Antibody Fv changes against a bacterial BrnT family toxin

The target is a BrnT family toxin: MNLIYNGFEWDKGNTDKSFLKHGVSCEEAEQIFGLDPFIFEDSKHSTLQEKRFIALGETISAKLLFIAFTLRKNLLRIISARPMSQKERTWHENQRKKESF

The starting Fv, numbered sequentially along each chain: VH: QVQLQQSGAELARPGASVKLSCKASGYTSTYDDSNWVKQRTGQGLEWIGEIMTLFDVTYYNEKFKGKATLTADKSSSTAYMQLSSLTSEDSAVYFCTRPLDSDTGDDIYFAYWGQGTLVTVSA VL: QAVVTQESALTTSPGETVTLTCRSSTGAITTSDQVNWVQEKPDHLFTGLIGGTSNRLPGVPARFSGSLIGDKAALTITGAQTEDEAIYFCALVEVEYSVFGGGTKLTVL

Modelled complex:
Amino acid sequence: MNLIYNGFEWDKGNTDKSFLKHGVSCEEAEQIFGLDPFIFEDSKHSTLQEKRFIALGETISAKLLFIAFTLRKNLLRIISARPMSQKERTWHENQRKKESF
Amino acid sequence: QVQLQQSGAELARPGASVKLSCKASGYTSTYDDSNWVKQRTGQGLEWIGEIMTLFDVTYYNEKFKGKATLTADKSSSTAYMQLSSLTSEDSAVYFCTRPLDSDTGDDIYFAYWGQGTLVTVSA
Amino acid sequence: QAVVTQESALTTSPGETVTLTCRSSTGAITTSDQVNWVQEKPDHLFTGLIGGTSNRLPGVPARFSGSLIGDKAALTITGAQTEDEAIYFCALVEVEYSVFGGGTKLTVL
């Protein structure tokens, strides 16, 4: 999936949420979008007005993140960011191996 | 609030196939993943497999490869299991079960269970 | 593939503390493993109790707790009640498979 955006949207509603809940900073969460993440549409939580997505990706320091996000006026709004689960990490590692061939 | 509604009892002849369904309601997680479990009368639980719809991946217990086929319909939150080439050994109650409905990424499985579907294979 | 072993049966009395164990054939169960506990009551009524080895699921009474004891996972019922008479399964959850133990029938006299 080719993701097109002009920057990130941060406000009081999402700036500290993932850090307080999961220890993931805004800077860490932004990093994965520049490092070739895997992107999925979350059709279950998408509406006609606002589509939701999931990103699985790696930070510069090799931290593996699961990020729920949406696009608003071509800005990427992170809804939540957390470390990957064990199954997510294994899936991600397997996909990266396939890309290496 | 989460409910897993399974399809009704099946009576089948040896060699036939049956397709069981499991519809989730009240389940809000991005992952629409389902596990299937077999229980023969008076016996323990056997894990059959898991379908992970976000990743488009299906895992099977080796014992059930070729016996069970797991599919899902994302739009209706319904998981399916087809049992093929039925024998008397396939007579059992079959359950679907889902992980905890959470967005925290904890892998907490077998949280919600369907009511079970009785499959009887008669000679 | 792991074989998961549980006590076949245990008997306790109301108000007593009882501990059920769960052992893997592949080695010690550690903090890197994921063990879930499930309760079966009559007429195939399954309820998840514990996930991630120690996390009580919402709505599960506080008398149920999960832990590691030595090389095993454990389910402890502190102050057992007659309604806790049931079969208890542990499950070892791996990435590509899950394995249920044989189940422990708990009798509360």

All structures and outcomes here are computed predictions that have not been checked by measurement.

The variant with heavy-chain Thr104 to Gly, heavy-chain Tyr109 to Asp and light-chain Gln34 to Tyr is predicted to keep roughly the affinity of the starting design, which remains the reference. Asp109 in CDR-H3 trades packing against target Lys87 for a salt bridge, and Gly104 stays marginal. Tyr34 in CDR-L1 settles against target Gln86 and hydrogen-bonds to Arg89. These new contacts bring no net benefit.

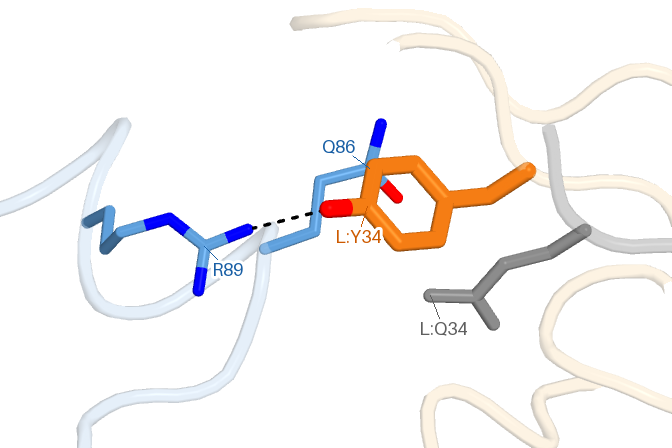
Light-chain Gln34 to Tyr near target Gln86 and Arg89, with the old side chain gray, the new one orange and target residues blue. In every panel, a dashed line is a polar contact in that particular model; the text goes by what most predictions agree on, which may be fewer bonds.

Bottom line on heavy-chain Ile108 to Ala with light-chain Asp33 to Asn and Gln34 to Glu: poorer predicted binding. Glu34 lies closer against target Gln86 than Gln34 does, while positions 108 and 33 have no lasting target contact before or after. The contacts don't explain the drop.

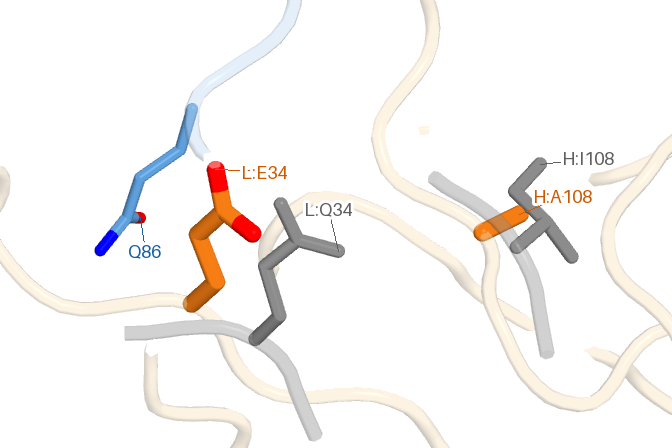
Light-chain Gln34 to Glu and heavy-chain Ile108 to Ala, with target Gln86.

With just heavy-chain Ile108 to Ala and light-chain Gln34 to Glu, modelled target engagement again falls below the reference. Glu34 still meets target Gln86. The loss therefore doesn't require Asn33, though either remaining change could be responsible.

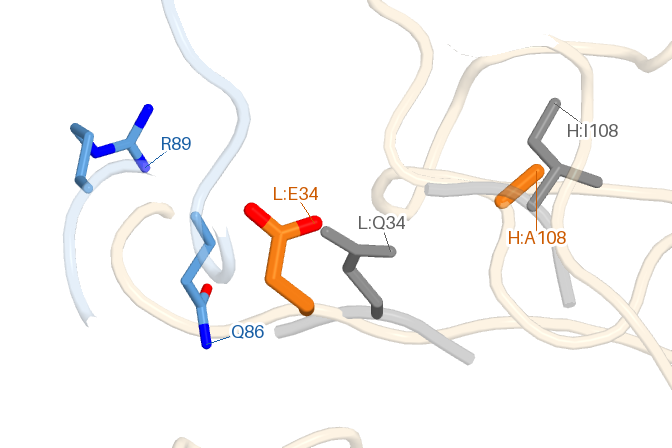
Light-chain Gln34 to Glu and heavy-chain Ile108 to Ala, with target Gln86 and Arg89.

The heavy-chain Phe55 to Leu variant is predicted to gain affinity and becomes the reference. In CDR-H2, Phe55 lies against target Phe40, Leu56, Glu88 and Trp91. Leucine keeps only the aromatic partners, Phe40 and Trp91, and adds a backbone hydrogen bond to Trp91. A smaller nonpolar side chain probably lets the loop seat better.

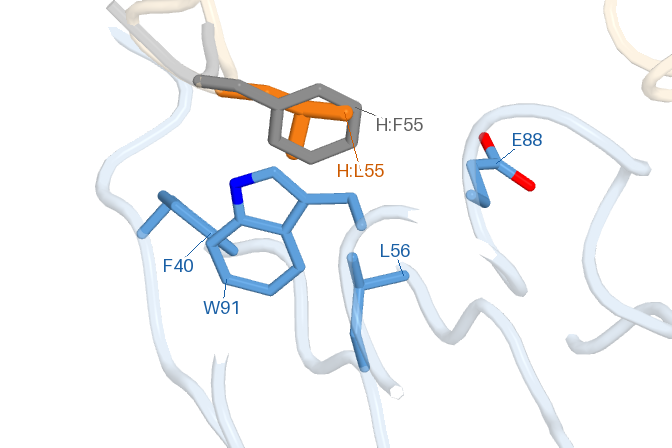
Heavy-chain Phe55 to Leu among target Phe40, Leu56, Glu88 and Trp91.

Bottom line on light-chain Val95 to Asp: weaker computed binding. Val95 in CDR-L3 rests against target Gln86, Lys87 and Thr90. Aspartate hydrogen-bonds to Gln86 and Thr90 but keeps packing only with Thr90. Those bonds may not repay the lost nonpolar contact and the cost of stripping water from a charge.

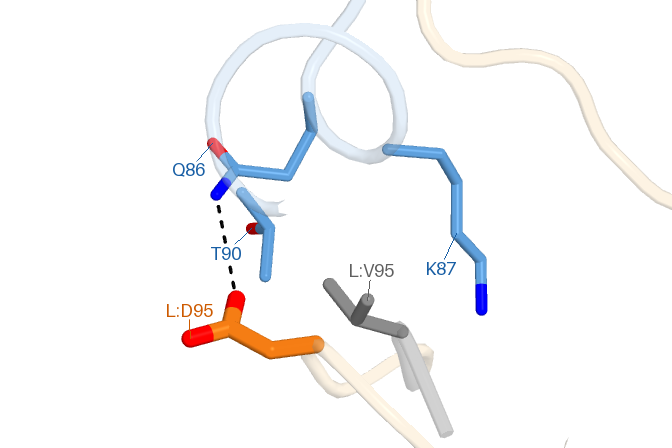
Light-chain Val95 to Asp beside target Gln86, Lys87 and Thr90.

Combining heavy-chain Asp32 to Trp, Met52 to Trp and Thr104 to Leu sharply reduces predicted engagement. In the reference, Asp32 forms a salt bridge with target Lys44, Met52 lies against Lys87, and Thr104 grazes the target. The variant cannot be placed reliably, so lost charge pairing and excess bulk are only plausible causes.

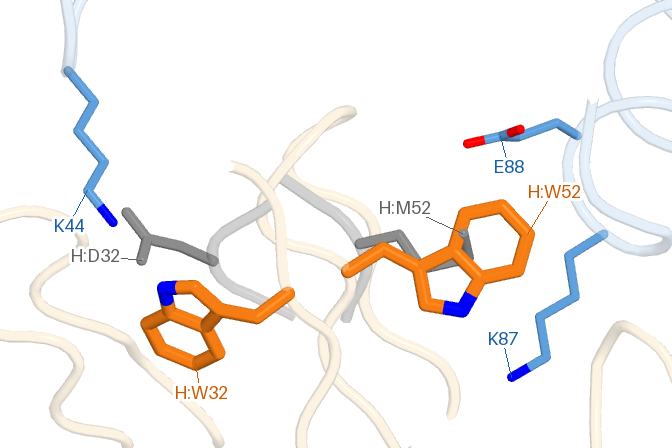
Heavy-chain Met52 to Trp and Asp32 to Trp, with target Lys44, Lys87 and Glu88.

The variant with heavy-chain Ser29 to Gly, Leu55 to Ser and Thr104 to Lys is expected to lose much of its affinity. Again, no dependable binding arrangement emerges. Serine offers little to target Phe40 and Trp91, glycine may loosen the backbone that bonds to Lys44, and Lys104 brings positive charge near target Lys21 and Arg82. Any of these could contribute.

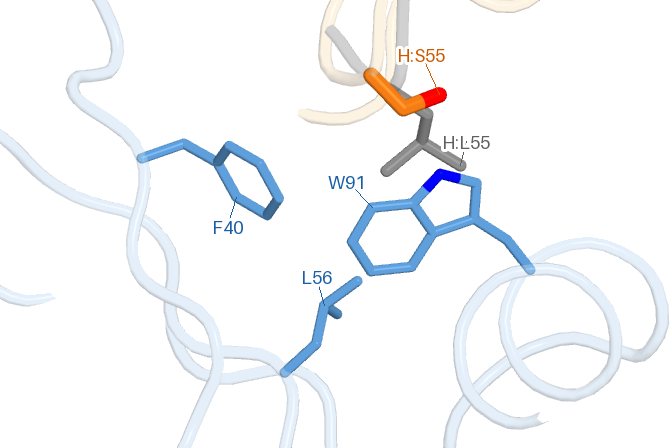
Heavy-chain Leu55 to Ser near target Phe40, Leu56 and Trp91.

Bottom line on heavy-chain Leu55 to Tyr: much poorer predicted binding. Tyrosine recovers the original phenylalanine's contacts and hydrogen-bonds to target Glu88, but the backbone bond to Trp91 goes. Heavy-chain Tyr31 also leaves target Phe66, and heavy-chain Asp32 loses its bridge to Lys44. Accommodating the ring and its hydroxyl seems to disturb neighboring CDR-H1.

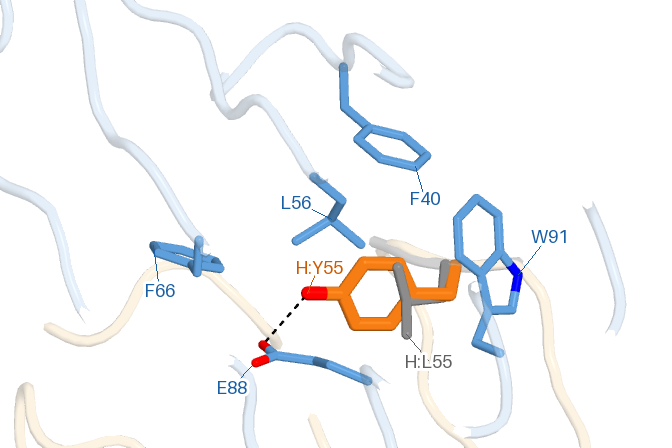
Heavy-chain Leu55 to Tyr among target Phe40, Leu56, Phe66, Glu88 and Trp91.

Heavy-chain Thr104 to Ser with Tyr109 to Ile improves modelled engagement, and both changes enter the reference. Ser104 only brushes target Arg82, and Ile109 gives up tyrosine's contact with Lys87. Meanwhile, light-chain Val95 gains a backbone hydrogen bond to that lysine. Removing the ring may let Lys87 reposition, but neither change is tested alone.

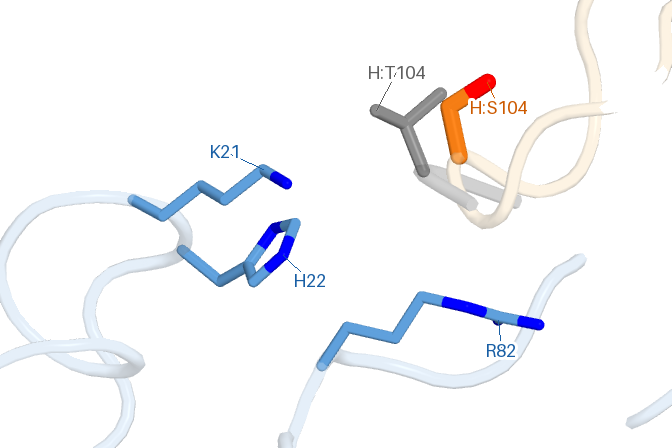
Heavy-chain Thr104 to Ser near target Lys21, His22 and Arg82.

The variant with heavy-chain Leu54 to Phe, heavy-chain Ile109 to Arg and light-chain Asp33 to Asn is predicted to gain affinity, so all three carry forward. Phe54 extends leucine's contact with target Phe40 to target Ile54, a natural fit for a larger hydrophobic group. Asn33 stays off the target. Arg109 sits near target Lys87, normally an unfavorable pairing, and the Val95 backbone bond disappears. However, heavy-chain Asp33 and Asp107 now engage that lysine, and heavy-chain Thr30 hydrogen-bonds to target His45. The gain belongs to the set.

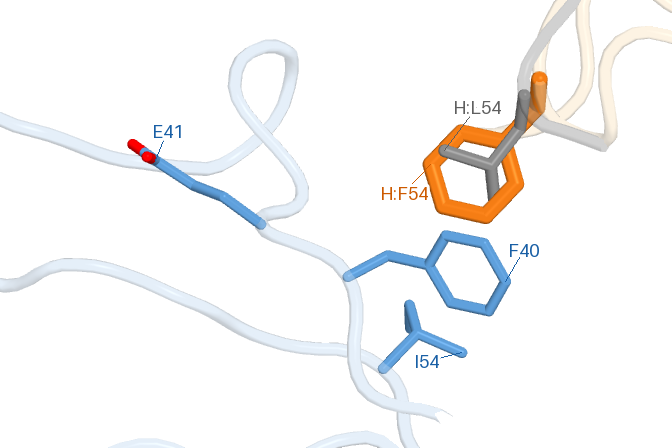
Heavy-chain Leu54 to Phe beside target Phe40, Glu41 and Ile54.

Bottom line on heavy-chain Tyr31 to Leu with Asp103 to Ser: predicted binding is about the same, and the reference stays. Leu31 holds on to target Phe66 but loses tyrosine's packing and hydrogen bond with Glu88. The backbone bond from position 103 moves from target Arg82 to His22. This suggests the Glu88 bond is dispensable here, unless Ser103 compensates.

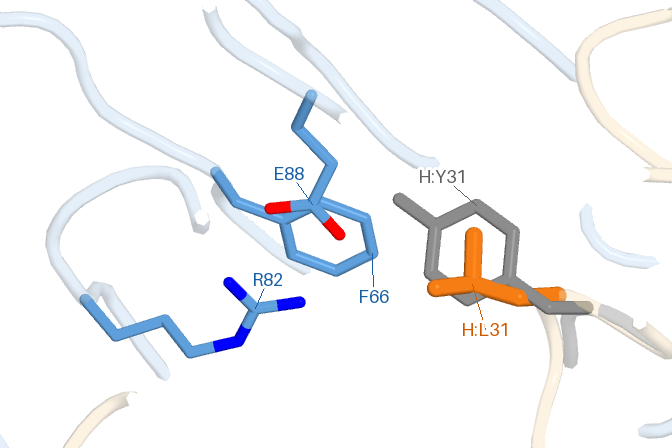
Heavy-chain Tyr31 to Leu near target Phe66, Arg82 and Glu88.

With heavy-chain Tyr27 to Asp, Tyr31 to Pro and Arg109 to Glu, computed engagement falls far below the reference. Asp27 loses a faint contact with target Lys44, and Pro31 abandons Phe66 and Glu88, merely skimming Arg82. Glu109 forms a salt bridge with target Lys87, but heavy-chain Asp33 loses its own. Disruption of CDR-H1 is a reasonable, though unisolated, explanation.

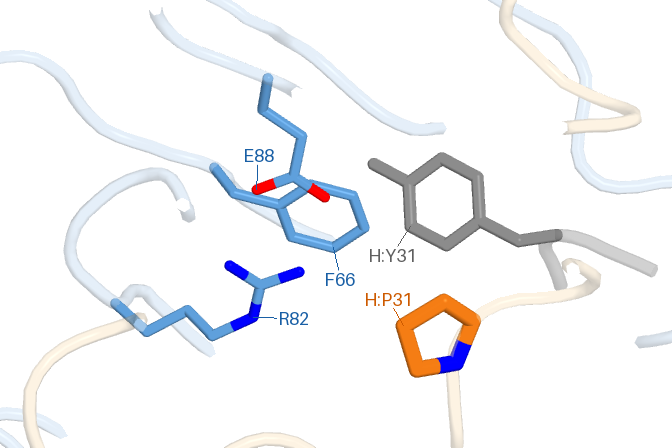
Heavy-chain Tyr31 to Pro near target Phe66, Arg82 and Glu88.

The variant with heavy-chain Ser29 to Arg, heavy-chain Gly105 to Ala and light-chain Val95 to Thr is expected to lose affinity. Arg29 retains the backbone bond to target Lys44, and Ala105 remains peripheral. Thr95, similar in shape to valine but more polar, keeps target Lys87 and Thr90 while losing Gln86. That echoes the Asp95 result, although the other changes may matter too.

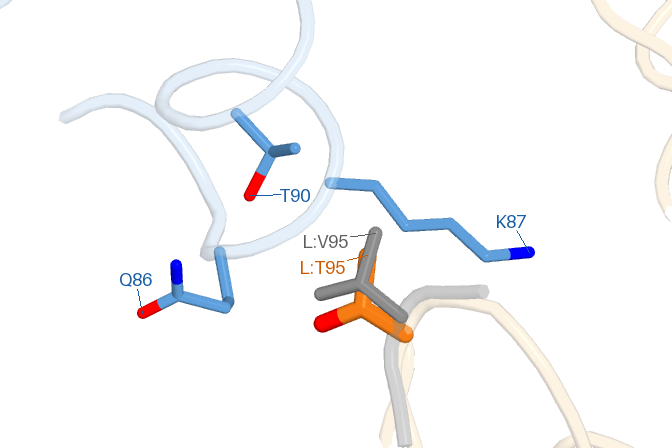
Light-chain Val95 to Thr beside target Gln86, Lys87 and Thr90.

Bottom line on heavy-chain Tyr59 to His with Arg109 to His: weaker modelled binding. Neither histidine keeps a stable target contact, whereas Tyr59 grazes target Thr90 in the reference. The like-charge pairing with target Lys87 is gone, but so is light-chain Val95's packing against that lysine, which may outweigh the relief.

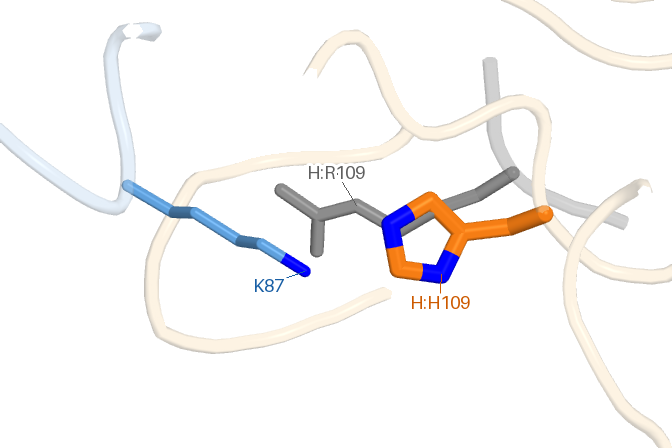
Heavy-chain Arg109 to His near target Lys87.

Heavy-chain Tyr31 to Asp greatly reduces predicted engagement. It removes the contact with target Phe66 and puts a negative charge beside Glu88, where tyrosine makes a hydrogen bond. Heavy-chain Thr30, Asp103 and Asp107 also lose contacts. Given the Leu31 result, repulsion and lost hydrophobic packing are likelier causes than the missing bond.

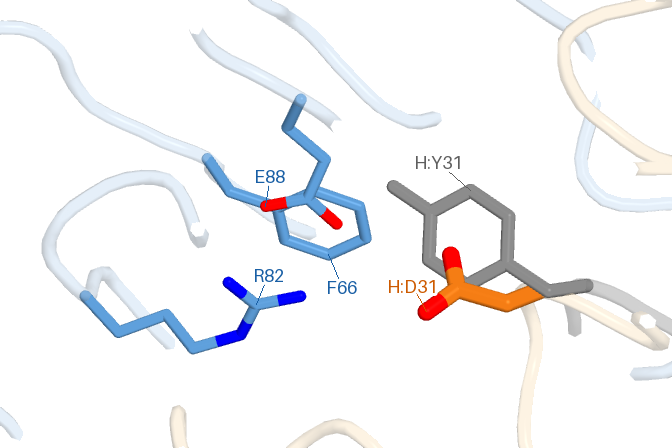
Heavy-chain Tyr31 to Asp near target Phe66, Arg82 and Glu88.

The variant with heavy-chain Thr30 to Ser and Arg109 to Tyr is predicted to lose affinity. Ser30 keeps the hydrogen bonds to target Asp42 and His45 but, lacking a methyl group, no longer nestles against Asp42. Tyr109 returns to target Lys87, while heavy-chain Asp33 loses its bridge and Asp107 its packing there. Either change could account for the loss.

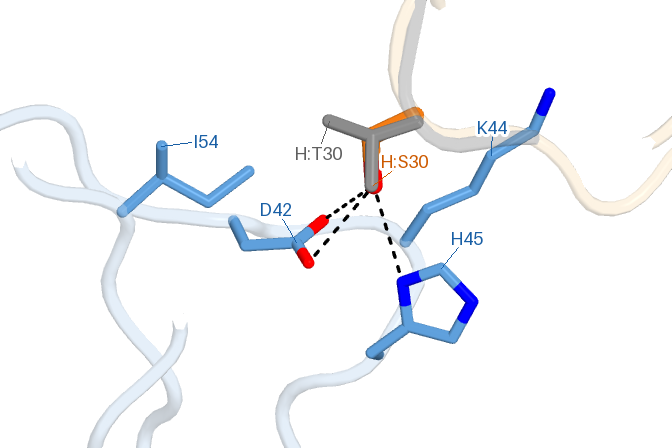
Heavy-chain Thr30 to Ser near target Asp42, Lys44, His45 and Ile54.

The best design overall carries heavy-chain Leu54 to Phe, Phe55 to Leu, Thr104 to Ser and Tyr109 to Arg, plus light-chain Asp33 to Asn. It has a confidently modelled interface and is predicted to bind far better than the start: VH: QVQLQQSGAELARPGASVKLSCKASGYTSTYDDSNWVKQRTGQGLEWIGEIMTFLDVTYYNEKFKGKATLTADKSSSTAYMQLSSLTSEDSAVYFCTRPLDSDSGDDIRFAYWGQGTLVTVSA VL: QAVVTQESALTTSPGETVTLTCRSSTGAITTSNQVNWVQEKPDHLFTGLIGGTSNRLPGVPARFSGSLIGDKAALTITGAQTEDEAIYFCALVEVEYSVFGGGTKLTVL

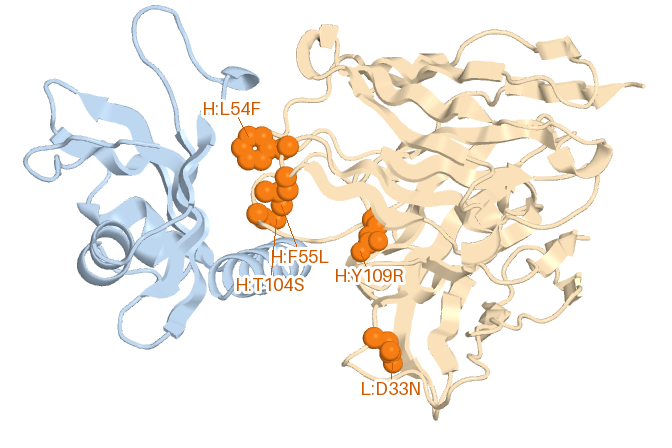
The final complex, with the target pale blue, the binder pale orange and side chains that differ from the start as orange spheres.

For this target, the predictions favor well-sized hydrophobic side chains against Phe40, Ile54, Phe66 and Trp91. That means leucine at heavy-chain 55, tyrosine or possibly leucine at 31, and probably phenylalanine at 54. Heavy-chain Thr28, Ser29 and Thr30 supply hydrogen bonds around target Asp42, Lys44 and His45, while heavy-chain Asp32 pairs with Lys44.

Target Lys87 is held by heavy-chain Asp33, Glu50 and Asp107, with nonpolar support from heavy-chain Met52 and light-chain Val95. Heavy-chain 109 is never changed alone, and its contribution may be indirect, since neither variant with an acid there is predicted to improve binding. The clearest things to avoid are aspartate at heavy-chain 31 or light-chain 95 and tyrosine at heavy-chain 55. In these models, an added hydrogen bond or salt bridge is a poor trade if it unsettles the contacts around it.